Editing a nanobody against a Neisseria DUF4258 protein

The target is the DUF4258 domain-containing protein from Neisseria polysaccharea: MYHNDTLQGGEMTKQEIIRQIRQAAASGKILYTQHAIERMQQREISRLMVVQCLLAGTSTRPAFHNTAHQTYECRISHYAAGTNYDVVAAISPQRPDAIIVTVINTDDRD

The starting nanobody, numbered sequentially along the chain, is: QVQLVESGGGLVQPGGSLRLSCAASGFTLKNSSVAWFRQAPGKEREGVSWLSGNGESTTYVDSVKDRFTISRHNANNTVYLQMNMLKPEDTAIYYCAAAGGDDYMEFFGALDYWGQGTQVTVSS

In silico complex, binder last:
Amino acid sequence: MYHNDTLQGGEMTKQEIIRQIRQAAASGKILYTQHAIERMQQREISRLMVVQCLLAGTSTRPAFHNTAHQTYECRISHYAAGTNYDVVAAISPQRPDAIIVTVINTDDRD
Amino acid sequence: QVQLVESGGGLVQPGGSLRLSCAASGFTLKNSSVAWFRQAPGKEREGVSWLSGNGESTTYVDSVKDRFTISRHNANNTVYLQMNMLKPEDTAIYYCAAAGGDDYMEFFGALDYWGQGTQVTVSS
Repeated sequence: MYHNDTLQGGEMTKQEIIRQIRQAAASGKILYTQHAIERMQQREISRLMVVQCLLAGTSTRPAFHNTAHQTYECRISHYAAGTNYDVVAAISPQRPDAIIVTVINTDDRD
Repeated sequence: QVQLVESGGGLVQPGGSLRLSCAASGFTLKNSSVAWFRQAPGKEREGVSWLSGNGESTTYVDSVKDRFTISRHNANNTVYLQMNMLKPEDTAIYYCAAAGGDDYMEFFGALDYWGQGTQVTVSS
């Protein structure tokens, strides 16, 4: 669990982070960093695959509070189109969008 | 098999210094992005310092800026964190982590390899 003592409330739990990521994906509020676009092209992971992962994927890795960017990060795993892959997404409690940071082809990590 | 092993933690008085080491085996740290994290009692793991894959960029969380220095020694496949002017608030388990490729380190979710951690205790 994350702890970030602020004047505006407590820290987000992993469950809350994932719920907000899924809400952003369901409402189409997904932004892509240039790094993520480059990795998606290089690793042949489409925008549709990213959306599918955010909506239906699973996360077994810890979530992180990135204080430098004032965001919470979660790495979510999915299988689609013959590929095992992870999506790293970041959210802020004060914003509705999810930012795709990178994608990882986990077939290549075996 | 890839392993990252931290060492150099211990008990130190406020104002003291420690140097943490992160030795890699089964994986070459040259050109890899590396980061140090810490987890204080009752808190979640947070980033402390980052070193880019080409070694040209370093970043530090504000609370350790000008006190901590990250460096890489390719000859012994080791990354160091020099910690000076230590404060009780620096008490934590310190972890090193590395990306499995040329991924961007400012986002912690991209890190594939993690060490087991080394305890740093700064007693007042």

All structures and binding effects described here are computed predictions, and none has been measured.

1. Is G to A at position 109 a gain, a loss or neutral for binding? A predicted gain. This CDR3 glycine offers only backbone hydrogen bonds, to the target's E73 and R75. Alanine keeps the E73 bond and adds packing against F64 and E73, so its methyl group probably fills a small gap over the target's strands. This candidate becomes the template, the design that receives the next edits.

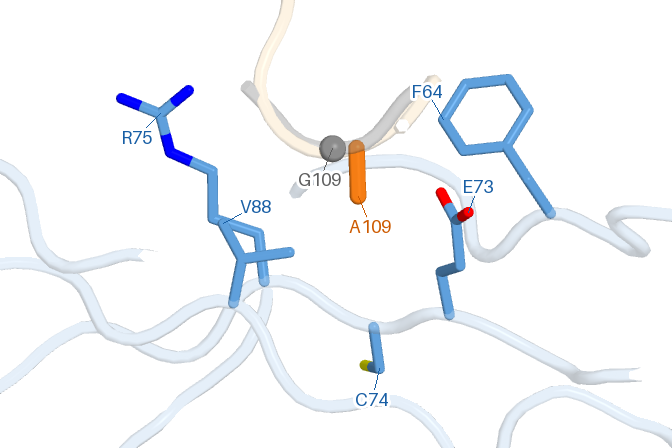
G to A at position 109 beside the target's F64, E73 and R75, with the old side chain gray, the new one orange and target residues blue. Throughout, dashed lines are the polar contacts of just the one model drawn; only those that persist from model to model count as bonds in the text.

2. Does F to Y at position 27 outperform the template? No, they are predicted to perform alike. Neither ring at this CDR1 position makes lasting contact with the target, leaving the added hydroxyl little to do. The template stays.

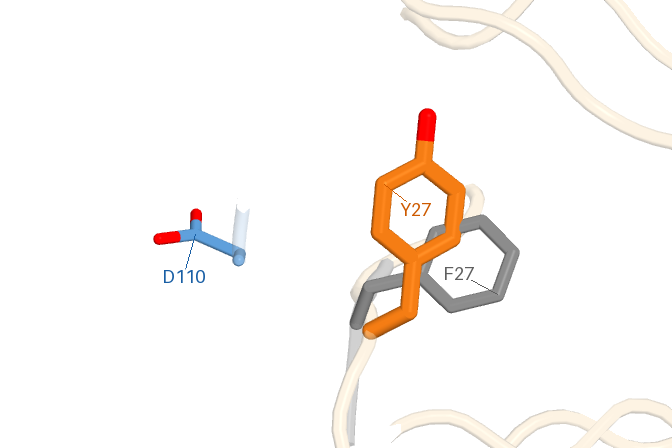
F to Y at position 27, with the target's D110.

3. Is there any binding penalty from F to L at position 108? Yes, a large one is predicted. In CDR3, F108 rests on the target's F64 and N66 while its backbone bonds to E73. The leucine candidate has no reliable placement and is dropped. Shrinking the side chain may weaken that seat in this particular loop.

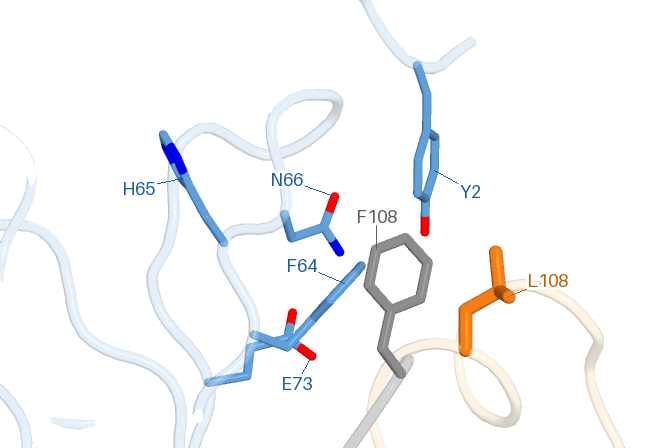
F to L at position 108, with the target's F64, N66 and E73.

4. Which binds more tightly, the template or a candidate with Y to V at position 104 and F to Q at position 108? Neither, in the prediction. In CDR3, V104 keeps tyrosine's contact with the target's H35 and adds V101. Q108 retains F64 and the E73 backbone bond but gives up N66. The binder's D103 gains the target's T102, while its W114 leaves F64. These exchanges may cancel, and the template is unchanged.

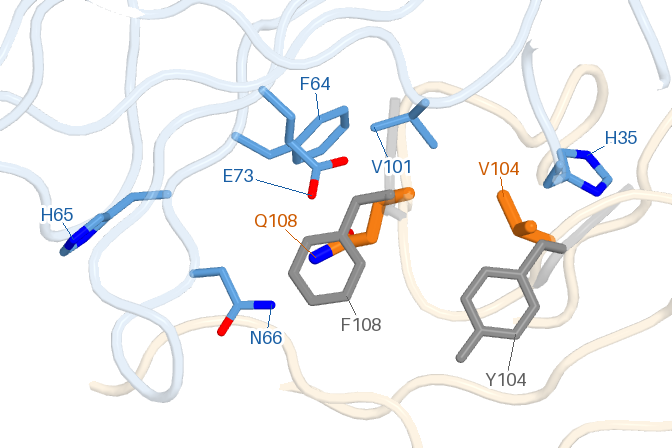
Y to V at position 104 and F to Q at position 108, with the target's H35, F64 and V101.

5. Do F to V at position 107 and F to L at position 108 add up to a gain, a loss or no change? A large predicted loss, so both are discarded. F107 normally lies against the target's H69, E73 and V101, and with both rings gone the binder's position is uncertain. The leucine edit already does badly alone, so valine's share is unknown.

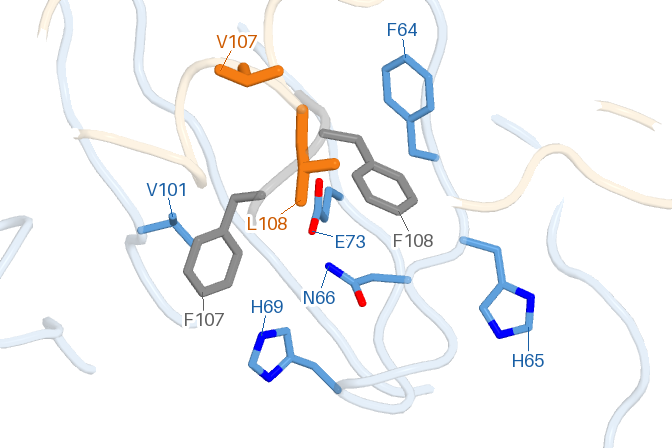
F to V at position 107 and F to L at position 108, laid onto the template's pose near the target's F64, H69 and V101.

6. Can D to E at position 103, F to S at position 107 and A to W at position 110 beat the template? No, the candidate is predicted to fall far short, with no dependable binding arrangement. D103 had a salt bridge to the target's R39. Serine removes the ring at 107, and tryptophan adds bulk where alanine only grazes the target's strands. Either could plausibly hurt, and none of the edits is kept.

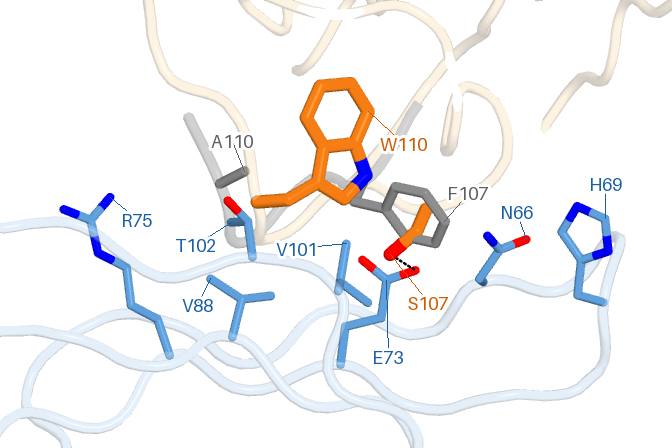
F to S at position 107 and A to W at position 110, with the target's H69, V88 and V101.

7. Is there a cost to A to D at position 109 with D to E at position 112? Yes, a heavy predicted cost, and the pair is rejected. Aspartate would put negative charge beside the target's acidic E73. Glutamate lengthens a CDR3 side chain already salt-bridged to the target's R75 and R109. With no trustworthy complex to inspect, both explanations remain guesses.

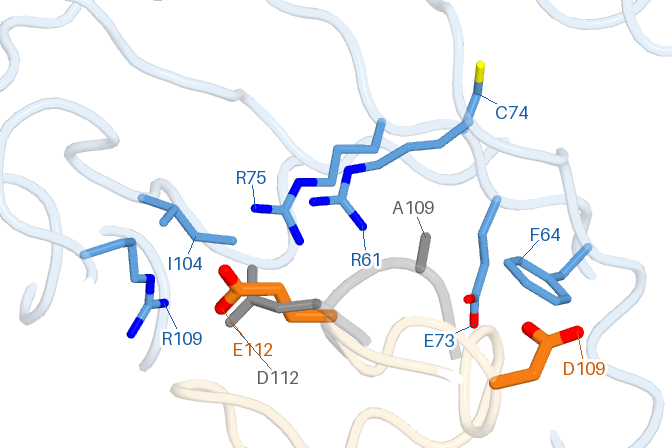
A to D at position 109 and D to E at position 112, laid onto the template's pose near the target's E73, R75 and R109.

8. Between the template and Y to H at position 113, which binds better? The template, by a wide predicted margin, so it stays. Y113 in CDR3 has no persistent target contact, yet the histidine candidate cannot be placed with confidence. The contacts do not explain this, though tyrosine may support the loop's shape.

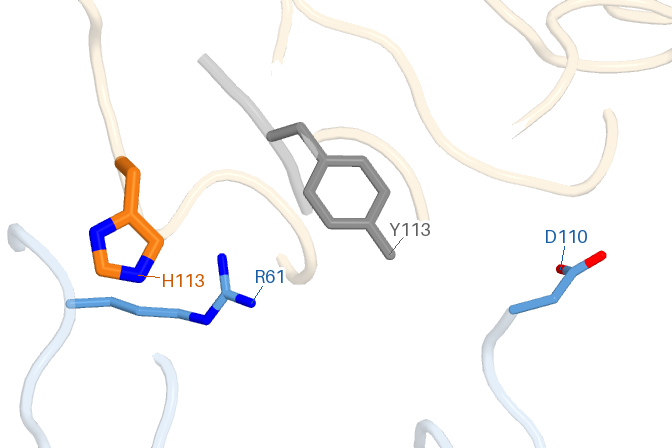
Y to H at position 113, laid onto the template's pose near the target's R61 and D110.

9. Are A to Y at position 109 and A to W at position 110 helpful, harmful or neutral? Very harmful, the prediction says, and neither is retained. The binder's alanines sit over the target's strands, one against F64 and E73 and the other brushing V88. Large rings may not fit there, which would explain why no convincing complex emerges.

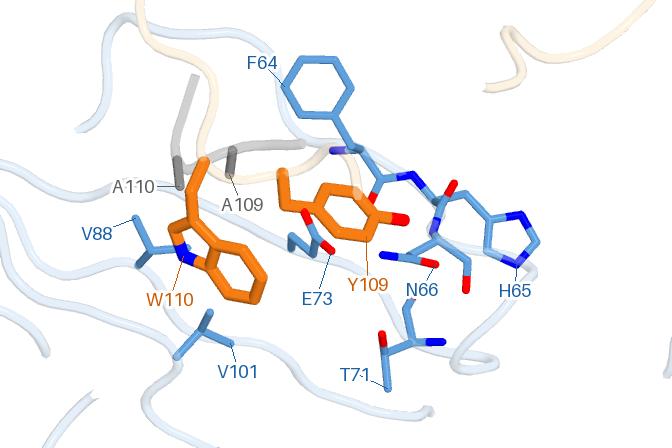
A to Y at position 109 and A to W at position 110, laid onto the template's pose near the target's F64, E73 and V88.

10. Does G to D at position 101 with L to Y at position 111 outperform the template? Yes, it is predicted to, and it takes over. Both edits are in CDR3. D101 just reaches the target's R43, where glycine had no steady contact, and Y111 skims R61 and R75 as leucine did. The binder's A109 shifts its packing from E73 to V88. Acid near arginine may help, but these faint contacts cannot assign the credit.

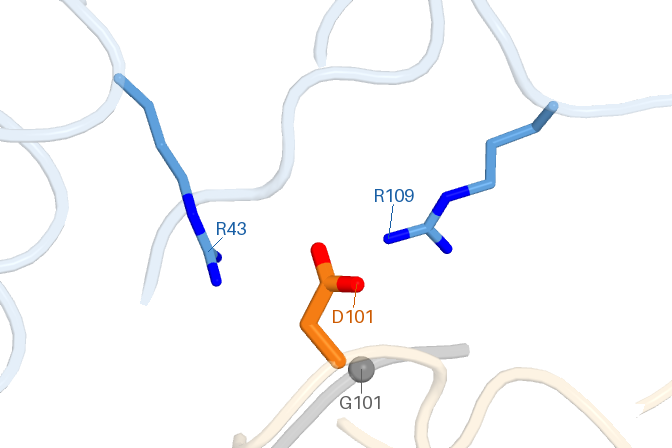
G to D at position 101, with the target's R43 and R109.

11. Does A to R at position 109 carry a penalty? Yes, a severe one in the prediction, and alanine stays. It nestles against the target's F64 and V88, with backbone bonds to E73 and R75, whereas the arginine candidate finds no reliable fit. Arginine could in principle pair with E73, but it is probably too long for this space and may be repelled by R75.

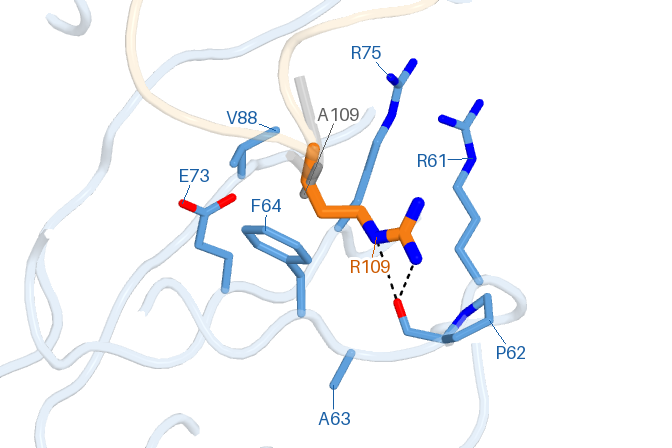
A to R at position 109, with the target's F64, E73, R75 and V88.

12. Which binds more tightly, the template or a candidate with G to K at position 100 and D to E at position 103? The candidate is predicted to, by a lot, and becomes the template. Where glycine had no regular partner, K100 in CDR3 forms a salt bridge with the target's D108 and leans on its R109. E103 keeps aspartate's links to H35 and R39 and also reaches R43 and T102. The binder's M105 settles against the target's V101 and T102. Better charge pairing is a likely reason, though neither edit is tested alone.

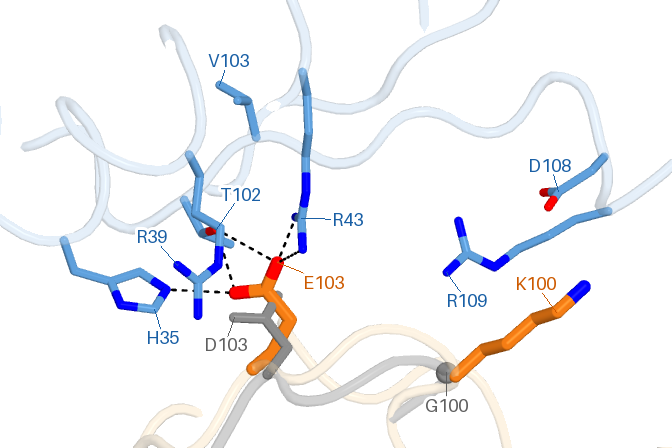
G to K at position 100 and D to E at position 103, with the target's R39, R43 and D108.

13. Gain, loss or neutral: what comes of Y to V at position 104, E to D at position 106 and F to L at position 108? A predicted gain, and all three carry forward. Position 104 now has no steady contact with either side chain. The shorter D106 keeps the backbone bond to the target's N66 and adds hydrogen bonding and packing with H69. L108 holds F64, N66 and the E73 backbone bond, losing the packing on E73. The binder's D101 takes over links to H35 and R39 from its neighbors. Leucine does badly in earlier candidates, so its effect seems to depend on the surrounding loop.

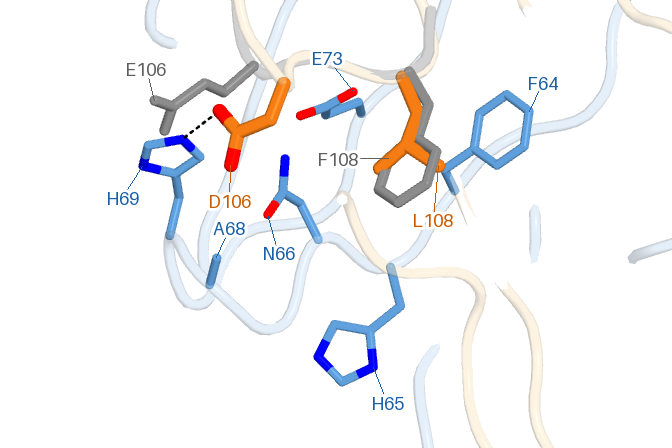
E to D at position 106 and F to L at position 108, with the target's F64, N66 and H69.

14. Do D to E at position 106, F to G at position 107 and A to M at position 109 improve on the template? No, predicted binding is far worse, with no credible docking, and they are dropped. Together they alter the binder's hold on the target's H69, V101 and E73. Earlier templates tolerate E106, so the missing ring and the bulkier methionine are likelier causes.

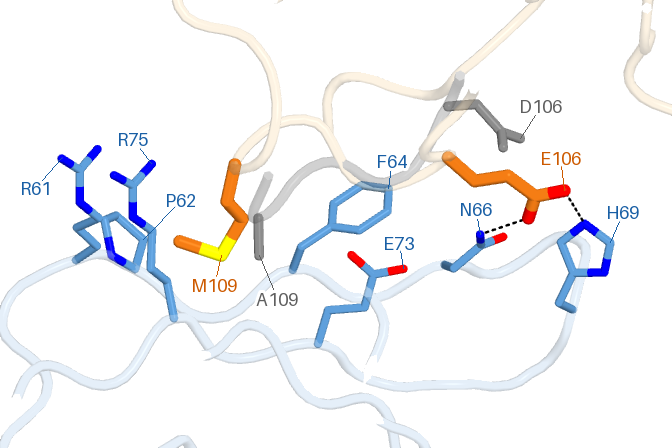
D to E at position 106 and A to M at position 109, with the target's F64, H69 and E73.

15. Any penalty from N to S at position 54 and E to D at position 103? None is predicted, and no bonus either, so the template stands. Position 54 in CDR2 has no steady contact either way. Position 103 now holds the target's H35 through its backbone, which either acid can do.

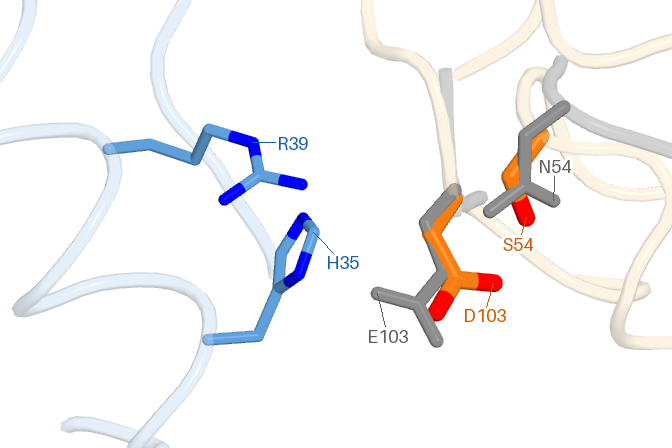
N to S at position 54 and E to D at position 103, with the target's H35 and R39.

16. How does the template compare with D to Y at position 101, A to G at position 110 and D to N at position 112? The template is predicted to bind far better and is kept. Y101 touches the target's R43 and bonds to its D108, but gives up aspartate's salt bridges to R39 and R43 and bonds to H35 and T102. N112 loses the R75 salt bridge and the backbone bond to R61. The binder's G110, like alanine, makes only glancing contact. Removing acids from an arginine-rich surface is the likely problem.

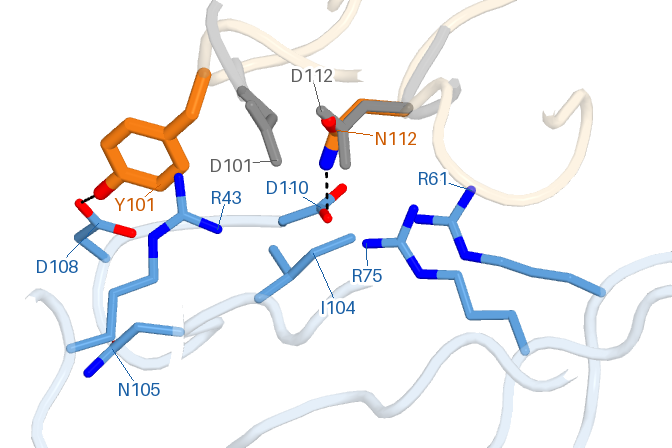
D to Y at position 101 and D to N at position 112, with the target's R43, R75 and D108.

17. Is N to R at position 31 with M to A at position 105 a gain, a loss or neutral? A large predicted loss, and neither edit survives. Neither position, in CDR1 and CDR3 respectively, holds the target before or after. However, the binder's D101 loses the target's H35 and R39 while D102 and E103 pick up hydrogen bonds, suggesting an indirect effect through loop shape.

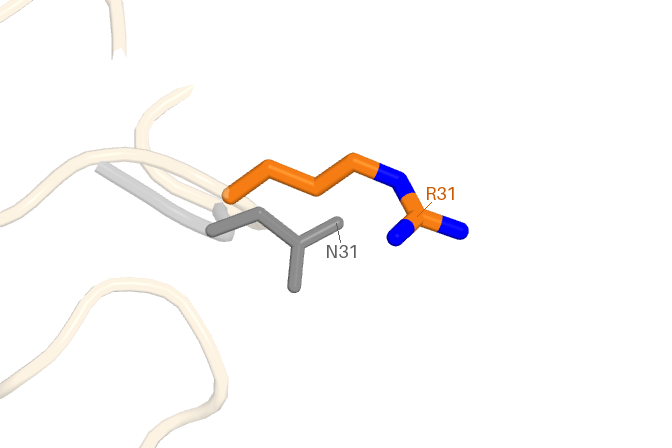
N to R at position 31, with no target residue close enough to draw.

18. Does a candidate with S to Y at position 32, E to K at position 103 and M to L at position 105 outperform the template? No, it is predicted to underperform and is set aside. Y32 in CDR1 gains a hydrogen bond to the target's D110, and L105, like methionine, has no steady contact. K103 swaps the backbone bond to H35 for packing, and its positive charge may suit nearby R39 poorly. The binder's D106 and L108 also lose packing on H69 and N66, respectively.

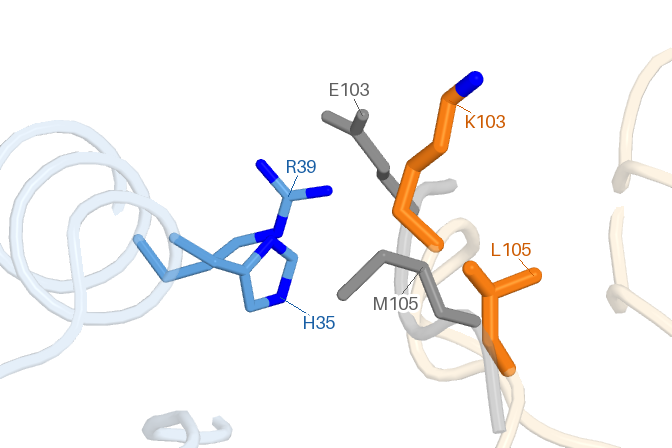
E to K at position 103 and M to L at position 105, with the target's H35 and R39.

19. Is there a price for L to V at position 29 and D to E at position 102? The prediction shows neither price nor reward, so the template remains. Position 29 in CDR1 makes no lasting contact either way. E102 loses aspartate's salt bridge to the target's R39, which may matter little because the binder's D101 also pairs with that arginine.

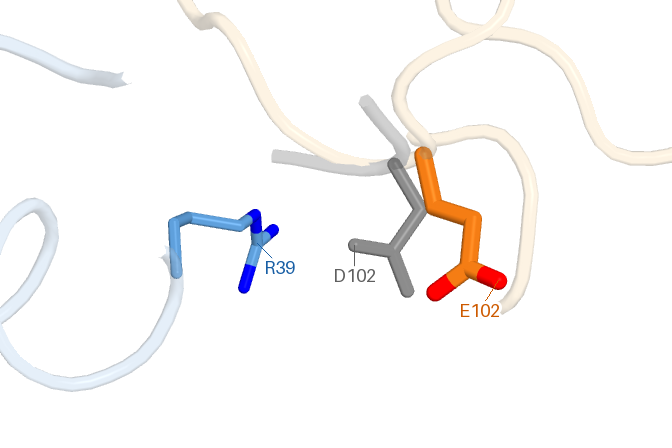
D to E at position 102, with the target's R39.

The best design overall comes from candidate 13, and it is predicted to bind far better than the start: QVQLVESGGGLVQPGGSLRLSCAASGFTLKNSSVAWFRQAPGKEREGVSWLSGNGESTTYVDSVKDRFTISRHNANNTVYLQMNMLKPEDTAIYYCAAAKDDEVMDFLAAYDYWGQGTQVTVSS

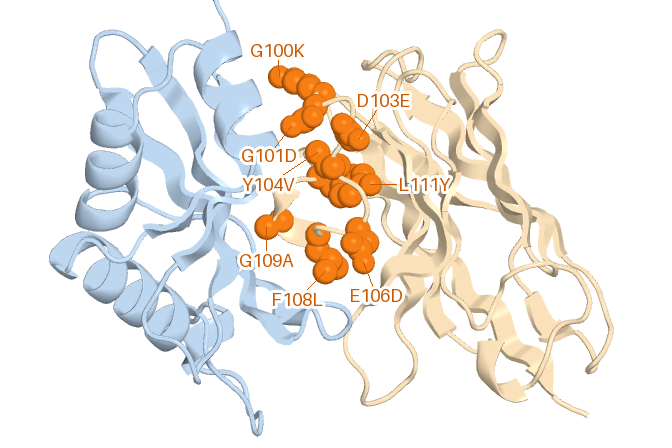
The final complex, with the target pale blue, the binder pale orange and side chains that differ from the start as orange spheres.

What does this target want from a binder? The predictions favor a CDR3 that brings acids to its arginines and compact packing to its strands. The binder's D101 pairs with the target's helical R39 and R43, backed by a more dispensable D102, while D112 pairs with R75. Either acid serves at position 103. The binder's K100 arrives with a large predicted gain, although its salt bridge does not persist in the final complex.

Across the strands and adjoining loop, the predictions favor D106 at the target's H69, F107 against H69, E73 and V101, and a small alanine at 109 beside E73. Position 108 should cover F64 and bond to E73 through its backbone, with leucine doing well only alongside other loop edits. In the framework, W114 rests on the target's F64, and E44 on H65 and T67.

The predictions argue against bulk or charge at binder position 109. From combined edits only, they also discourage tryptophan at 110, losing the ring at 107, lysine at 103 and removing the acids at 101 and 112. Even residues without a steady target contact deserve care, as the binder's Y113 shows.